Changing a nanobody against an anti-sigma factor antagonist

The starting design is a nanobody that sits against helices and neighboring loops of an anti-sigma factor antagonist from Actinomycetes. All structures and binding effects described here are computed, not measured.

Target, possibly one domain of the protein: MNLNVSTHAHHAVVRPEGRLTASGAPRLKQAIKKLIDDGNPRIVVDLAQTEFIDSSGLGALIGGLKAARLAEGDLRLAAASDSVKSVLKLTSLDRVLRDHPTVEAAFGDG

Starting nanobody: DVQLVESGGGLVQPGGSLRLSCAASGFTFGDAILGWFRQAPGKEREFIGAIRWSDGSTYYADSEQGRFTISRDNSKNTLYLQMNSLRPEDTAVYYCAKLEVDISDDGVRFEAKYWGQGTLVTVSS

Folding the sequences together gives this model.
């Protein structure tokens, strides 16, 4: 799993590429924590290149959401595939981890 | 009482296909999550995948290679596992289960609360 991180004026973007599973979830958790610690608590997880997600990947997203909200920000999703959306529905996490069509839409201006 | 009864197991040649069924009863189906596991000889039970009954959304284990498909039939209260391109290493007892989802910062766990008795699938020449 490759992980791309960028920071912008009003949010940060983390893009996992490939399979977000036990082998990659710790990197995502660490990247999100670092962004929050560096003062970027408004985070978009860009799922456009995420082919698969398992329970460990979902845990990283939930942990990131909690950490971002504690830092008075938020964590939002963008561009999830139908398979990733199905996993979010199955776990009922679609109720707390809303998917947006684009990164630009995630924080309300899209 | 929750009851889960698997059927459809048997002997199949490598490369073949088999559909397993799990007749389910004794609980409110609604948002229930059901799943399939298997246990090869001498190994621990291995999660295959799960389905949410209400909307049919599915989740498969990372080790799954796309050869297995989980579905359900609301009118028959039956869960299915379609297995294609079977290999000798797919030989196992297959179990259906009623699951609960535990969500934490460390991950999402699918815990089987009720198990069926299992059905044996043997893949051999």
């Amino acid at each position: 799993m490759n992980l791309n991180v960028s920071t912008h004026a009003h949010h940060a973007v983390v893009r996992p590429e490939g399979r977000l599973t036990a082998s990659g979830a710790p990197r995502l958790k660490q990247a999100i924590k670092k962004l929050i610690d560096d003062g970027n608590p408004r985070i978009v997880v860009d799922l456009a290149q995420t082919e698969f997600i398992d329970s460990s990947g979902l845990g990283a997203l939930i942990g990131g959401l909690k950490a971002a909200r504690l830092a008075e920000g938020d964590l939002r999703l963008a561009a999830a595939s139908d398979s990733v959306k199905s996993v979010l529905k199955l776990t009922s996490l679609d109720r707390v981890l809303r998917d947006h069509p684009t990164v630009e839409a995630a924080f309300g201006d899209g | 009482d929750v009851q889960l009864v698997e059927s459809g197991g048997g002997l199949v040649q490598p490369g073949g296909s088999l559909r397993l069924s799990c007749a389910a009863s004794g609980f409110t189906f609604g948002d229930a999550i059901l799943g399939w596991f298997r246990q090869a000889p001498g190994k621990e039970r291995e999660f295959i995948g799960a389905i949410r009954w209400s909307d049919g959304s599915t989740y498969y284990a990372d080790s799954e290679q796309g050869r297995f498909t989980i579905s359900r039939d609301n009118s028959k209260n039956t869960l299915y596992l379609q297995m294609n391109s079977l290999r000798p290493e797919d030989t196992a007892v297959y179990y259906c289960a009623k699951l609960e989802v535990d969500i934490s910062d460390d991950g999402v766990r699918f815990e089987a609360k009720y198990w069926g008795q299992g059905t044996l699938v043997t893949v051999s020449s």

Numbering runs sequentially along each chain, without an antibody scheme. The binder's Ile33 in CDR1, Arg52, Ser57 and Tyr59 in CDR2, and Phe110 in CDR3 gather around target Leu90. CDR3 also reaches the helix bearing target Ser55, Ile62 and Lys66, while framework Asp62 pairs with target Arg19. Each candidate makes changes to the best binder so far, called the parent.

The first candidate has isoleucine in place of Arg52 and aspartate in place of Val108, and computed binding goes down. In the parent, Arg52 hydrogen-bonds to target Ser92 and the backbone of Lys89 and Leu90, while Val108 rests on target Ser55 and Leu58. The candidate has no reliable placement, perhaps because isoleucine cannot make those bonds and aspartate brings charge to a nonpolar contact.

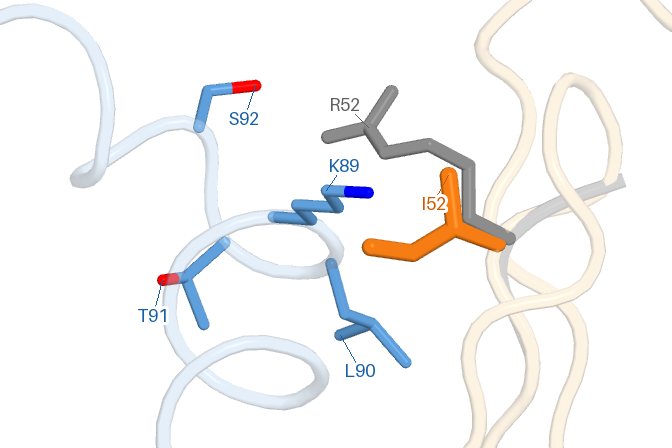
Isoleucine (orange) in place of Arg52 (gray), overlaid on the parent's pose near target Lys89, Leu90 and Ser92 (blue). Only one of the repeated predictions is pictured each time, with dashes for its possible hydrogen bonds; the text counts only contacts that most of the models share.

With lysine in place of Arg52 and threonine in place of Ile103, predicted affinity increases. Lysine still lies against target Leu90 and bonds to the Lys89 backbone. Threonine, in CDR3, keeps the contact with target Leu93 but gives up Ile62, and binder Val108 now reaches target Thr91. The smaller side chains may let the loops settle, though neither can be credited alone. This becomes the parent.

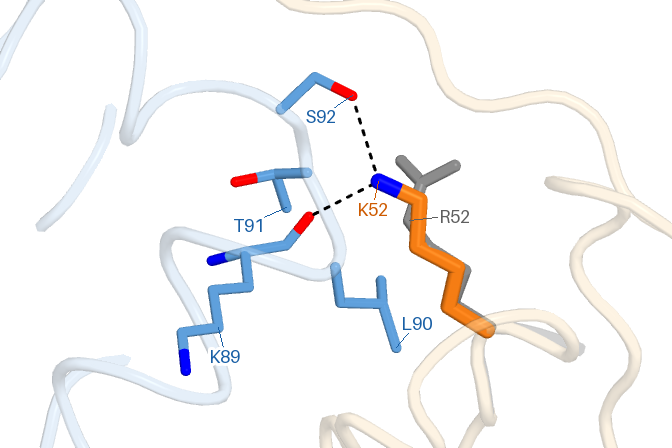
Lysine in place of Arg52, beside target Lys89, Leu90 and Ser92.

Glutamate in place of Ile33, with tyrosine in place of Thr58, is expected to reduce affinity greatly. Ile33 only grazes target Leu90, and Thr58 bonds through its backbone to target Ser86. No dependable pose emerges; charge beside the leucine or extra bulk in CDR2 could be responsible.

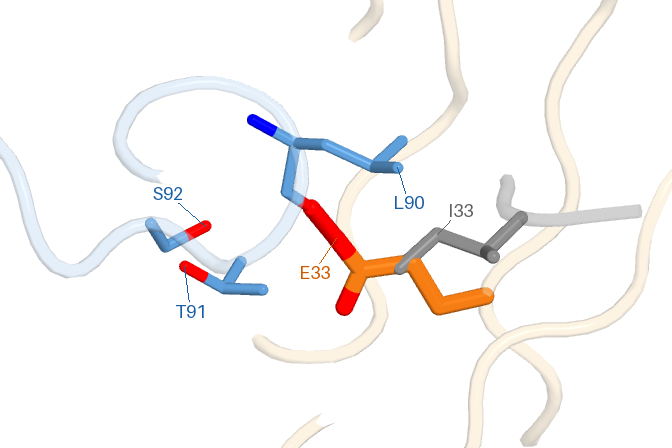
Glutamate in place of Ile33, near target Leu90, Thr91 and Ser92.

Arginine in place of Lys52 and aspartate in place of Lys113 leave computed binding about the same. Arginine trades the bond to target Lys89 for bonds to Ser92 and the Leu90 backbone, apparently an even exchange. Binder position 113 makes no lasting contact either way. The parent stays.

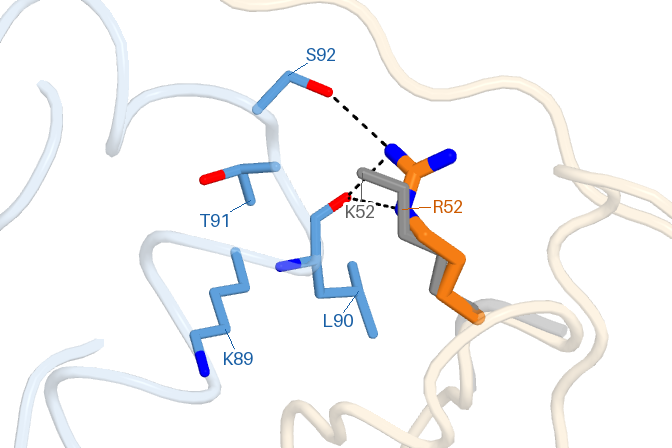
Arginine in place of Lys52, beside target Lys89, Leu90 and Ser92.

For tyrosine in place of Asp105 and methionine in place of Val108, the predicted effect is strongly negative. Asp105 forms a salt bridge with target Lys66, which tyrosine cannot replace. Methionine may also be too long for valine's place among target Ser55, Leu58 and Thr91, though the new pose is uncertain.

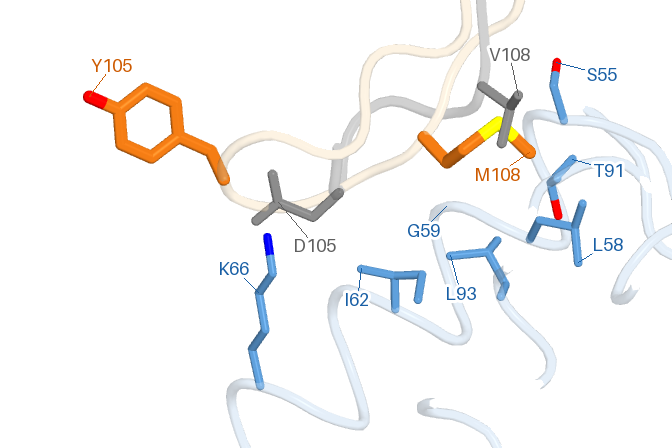
Tyrosine in place of Asp105 and methionine in place of Val108, with target Ser55, Leu58 and Lys66.

With arginine in place of Ser104 and tyrosine in place of Asp105, computed binding goes down sharply. Ser104 only brushes target Gly59 and Ile62. No placement is trustworthy, but removing the acid while adding positive charge near target Lys66 plausibly turns attraction into repulsion.

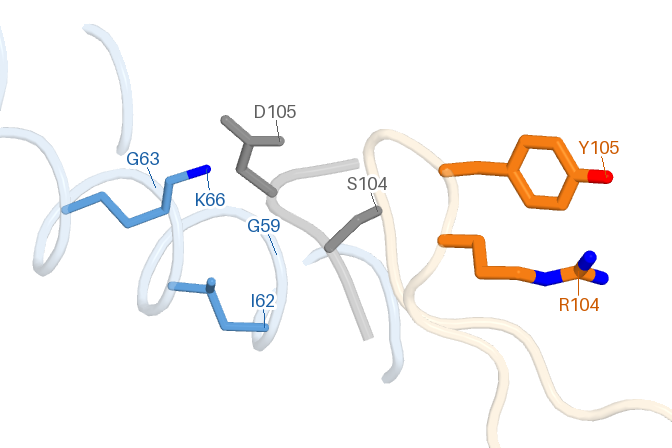
Arginine in place of Ser104 and tyrosine in place of Asp105, overlaid on the parent's pose near target Ile62 and Lys66.

Serine in place of Thr58 leaves predicted affinity essentially unchanged. Both bond to target Ser86 through their backbone, so threonine's methyl group seems dispensable. The parent keeps threonine.

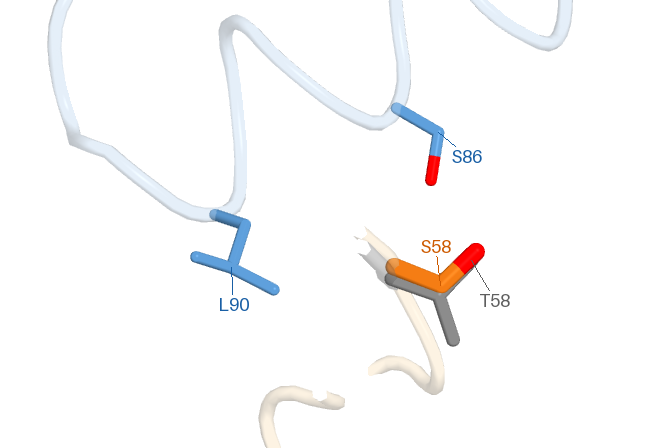
Serine in place of Thr58, with target Ser86 and Leu90.

Tryptophan in place of Lys52, with threonine in place of Ser104, is expected to reduce affinity substantially. The pose becomes uncertain. A large, rigid ring may not fit where flexible lysine passes target Leu90 to reach the Lys89 backbone, although threonine could contribute too.

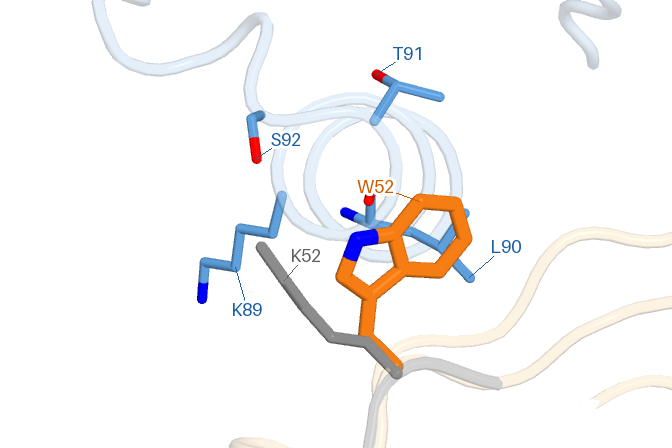
Tryptophan in place of Lys52, overlaid on the parent's pose near target Lys89 and Leu90.

The next candidate has phenylalanine in place of Ser57 and methionine in place of Thr58, and predicted affinity decreases steeply. Ser57 nestles against target Ser86 and Leu90 and bonds to the latter's backbone. No convincing complex forms in the model, suggesting that this close approach leaves little room for larger side chains.

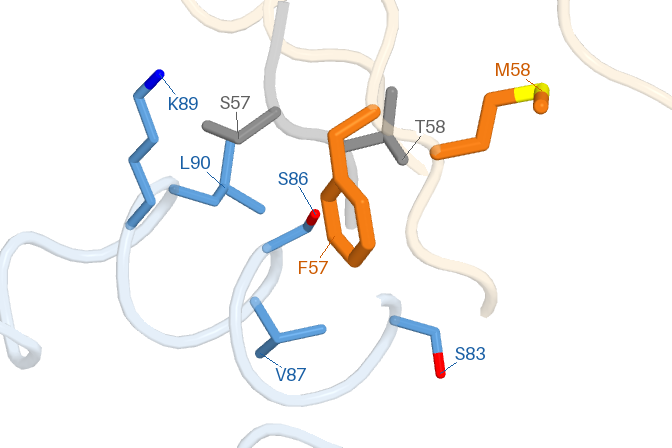
Phenylalanine in place of Ser57 and methionine in place of Thr58, with target Ser86, Lys89 and Leu90.

With tyrosine in place of Ile33 and aspartate in place of Ser104, computed binding goes up by a large margin. Where isoleucine hardly reached target Leu90, tyrosine lies against it and hydrogen-bonds to its backbone, a dual role suited to a ring tipped with a hydroxyl. Asp104 only skims target Ile62. Elsewhere, binder Ser57 gains contact with target Lys89, and the binder's backbone gains a bond to target Ser55 while losing one to Lys29. Tyrosine offers the more visible explanation, but the changes are not separated. Both pass into the new parent.

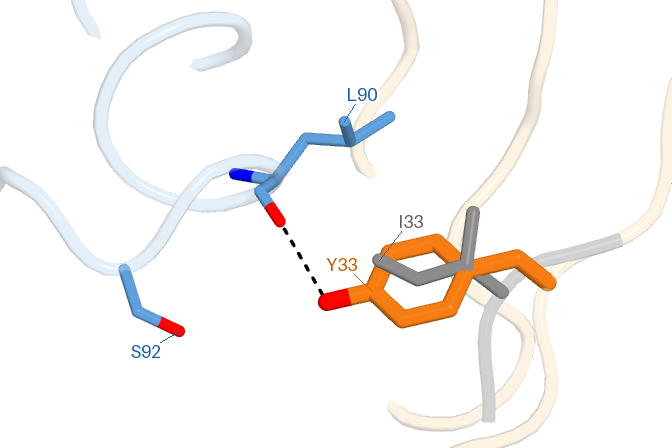
Tyrosine in place of Ile33, with target Leu90 and Ser92.

Leucine in place of Ser57 and phenylalanine in place of Asp105 have a strongly negative predicted effect. The pose is unreliable, but leucine probably crowds serine's spot beside target Ser86, Lys89 and Leu90, and phenylalanine has no charge to offer target Lys66.

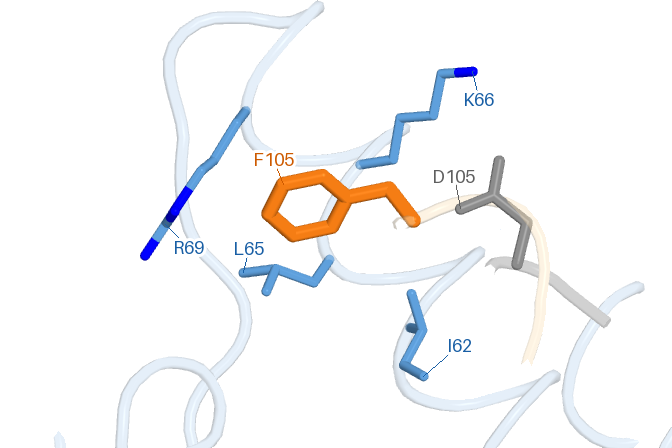
Phenylalanine in place of Asp105, with target Ile62, Lys66 and Arg69.

With tyrosine in place of Thr103 alone, predicted affinity decreases greatly. Threonine sits against target Leu93, whereas the candidate finds no clear placement. The ring is probably too large for that space.

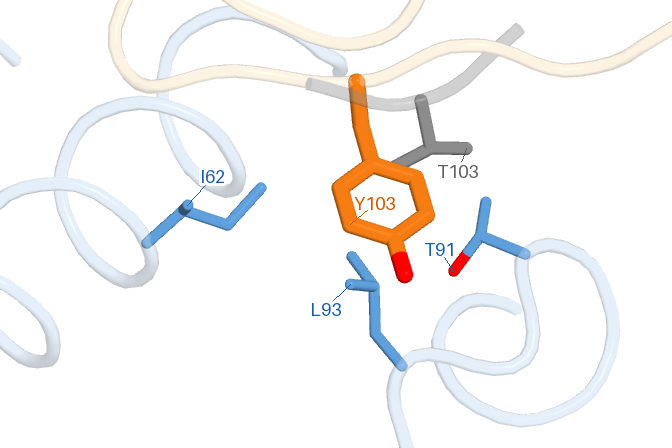
Tyrosine in place of Thr103, with target Ile62, Thr91 and Leu93.

Arginine in place of Lys52 and isoleucine in place of Thr103 send computed binding far down. The parent's contacts with target Lys89, Leu90 and Leu93 give way to an uncertain pose. Both residues fitted in the starting design, so contacts alone do not explain this; they may be less compatible with the binder's Tyr33 and Asp104.

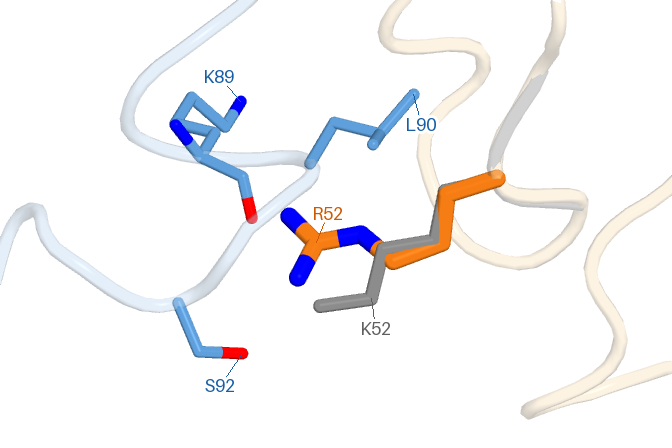
Arginine in place of Lys52, overlaid on the parent's pose near target Lys89, Leu90 and Ser92.

Methionine in place of Asp106 is expected to enhance affinity. Either residue at this CDR3 position only grazes target Ser55 and Gly59, so the contacts do not explain the gain. Removing one charge from an acidic loop might help. The change is carried into the parent.

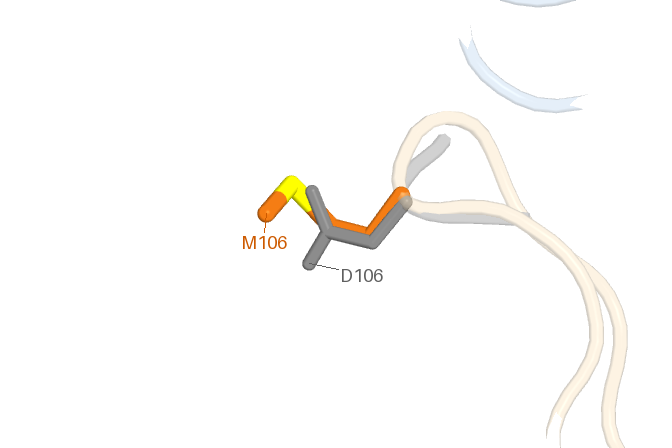
Methionine in place of Asp106, with no target residue close enough to draw.

For aspartate in place of Gly107, the predicted effect is strongly negative. Glycine lightly touches target Ser55 and Gly59, and the candidate has no dependable pose. CDR3 may need glycine's backbone freedom, or lack room for a charged side chain beside the helix.

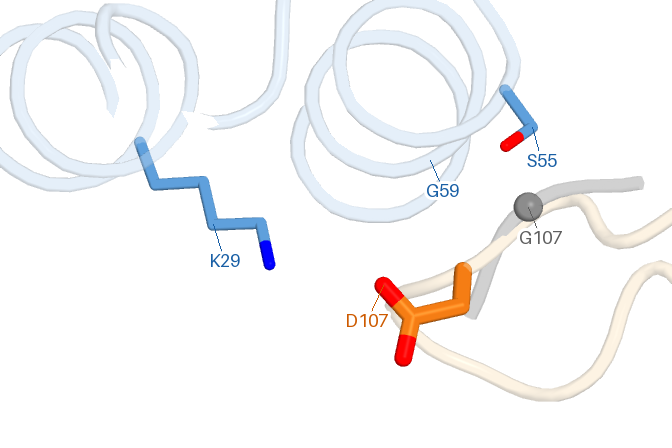
Aspartate in place of Gly107, with target Lys29, Ser55 and Gly59.

With valine in place of Ser57 and threonine in place of Val108, computed binding goes down steeply. Sizes change little, yet the placement becomes unreliable. Polarity may be the reason: valine removes a hydroxyl beside the backbone of target Leu90, and threonine adds one near nonpolar target Leu58.

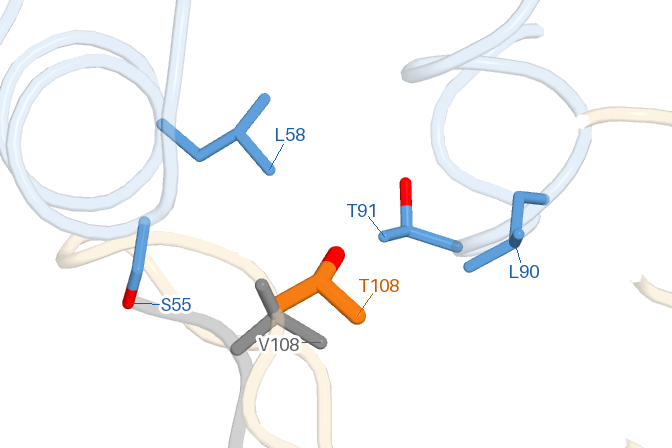
Threonine in place of Val108, overlaid on the parent's pose near target Ser55, Leu58 and Thr91.

Isoleucine in place of Lys52, on its own, is expected to reduce affinity greatly. In this parent, lysine touches target Leu90 and bonds to Ser92 and the Lys89 backbone. Isoleucine yields no clear pose, suggesting that hydrophobic bulk cannot substitute for reach and a polar tip.

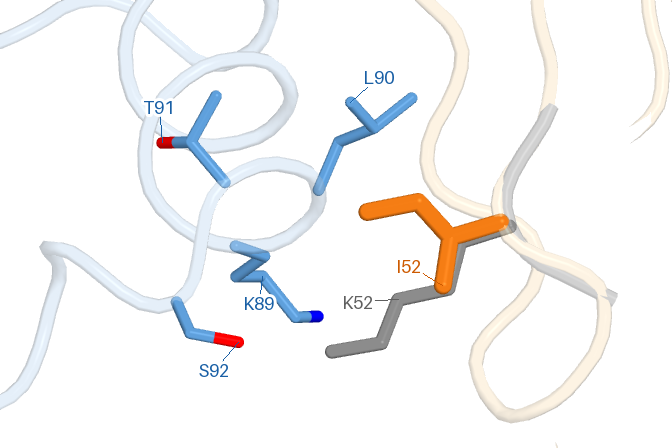
Isoleucine in place of Lys52, overlaid on the parent's pose near target Lys89, Leu90 and Ser92.

With aspartate in place of Thr103 and isoleucine in place of Val108, predicted affinity decreases sharply. The pose is again uncertain. Charge may be unwelcome against target Leu93, or isoleucine may overfill valine's space beside target Leu58 and Thr91.

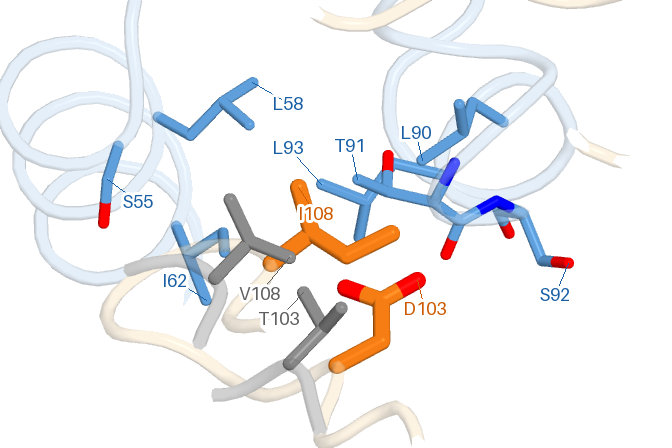
Aspartate in place of Thr103 and isoleucine in place of Val108, overlaid on the parent's pose near target Leu58, Thr91 and Leu93.

The best design overall carries Tyr33, Lys52, Thr103, Asp104 and Met106. Its computed binding is far better than the starting design's, and its interface is modelled with confidence.

Final nanobody: DVQLVESGGGLVQPGGSLRLSCAASGFTFGDAYLGWFRQAPGKEREFIGAIKWSDGSTYYADSEQGRFTISRDNSKNTLYLQMNSLRPEDTAVYYCAKLEVDTDDMGVRFEAKYWGQGTLVTVSS

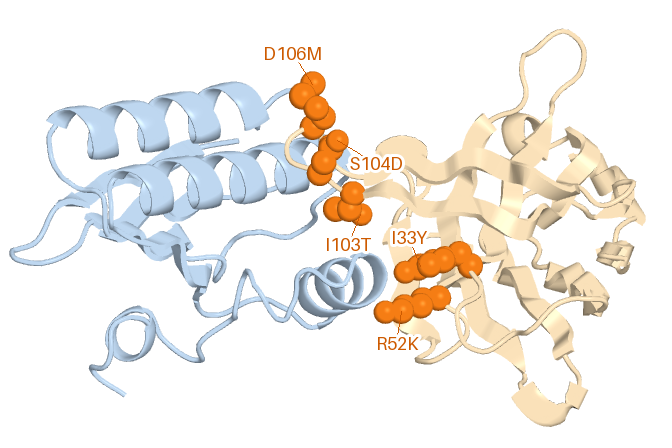
The final complex, with the target pale blue, the binder pale orange and side chains that differ from the start as orange spheres.

The predictions favor a binder that surrounds target Leu90 and hydrogen-bonds to the nearby backbone, using tyrosine at binder position 33, a long, flexible donor such as lysine at 52, and small polar residues at 57 and 58. The binder's Tyr59, Asp62 and Phe110 also carry the interface, though they are never varied. In CDR3, the favored pattern is compact threonine at 103 against target Leu93, an acid at 105 facing target Lys66, methionine over aspartate at 106, glycine at 107 and valine at 108.

The predictions argue against isoleucine at binder position 52, a large ring at 103 and an acid at 107. Less directly, because the changes come in pairs, they also discourage an acid at 33, bulk at 57 and 58, aromatics at 105, and altering the size or polarity of Val108.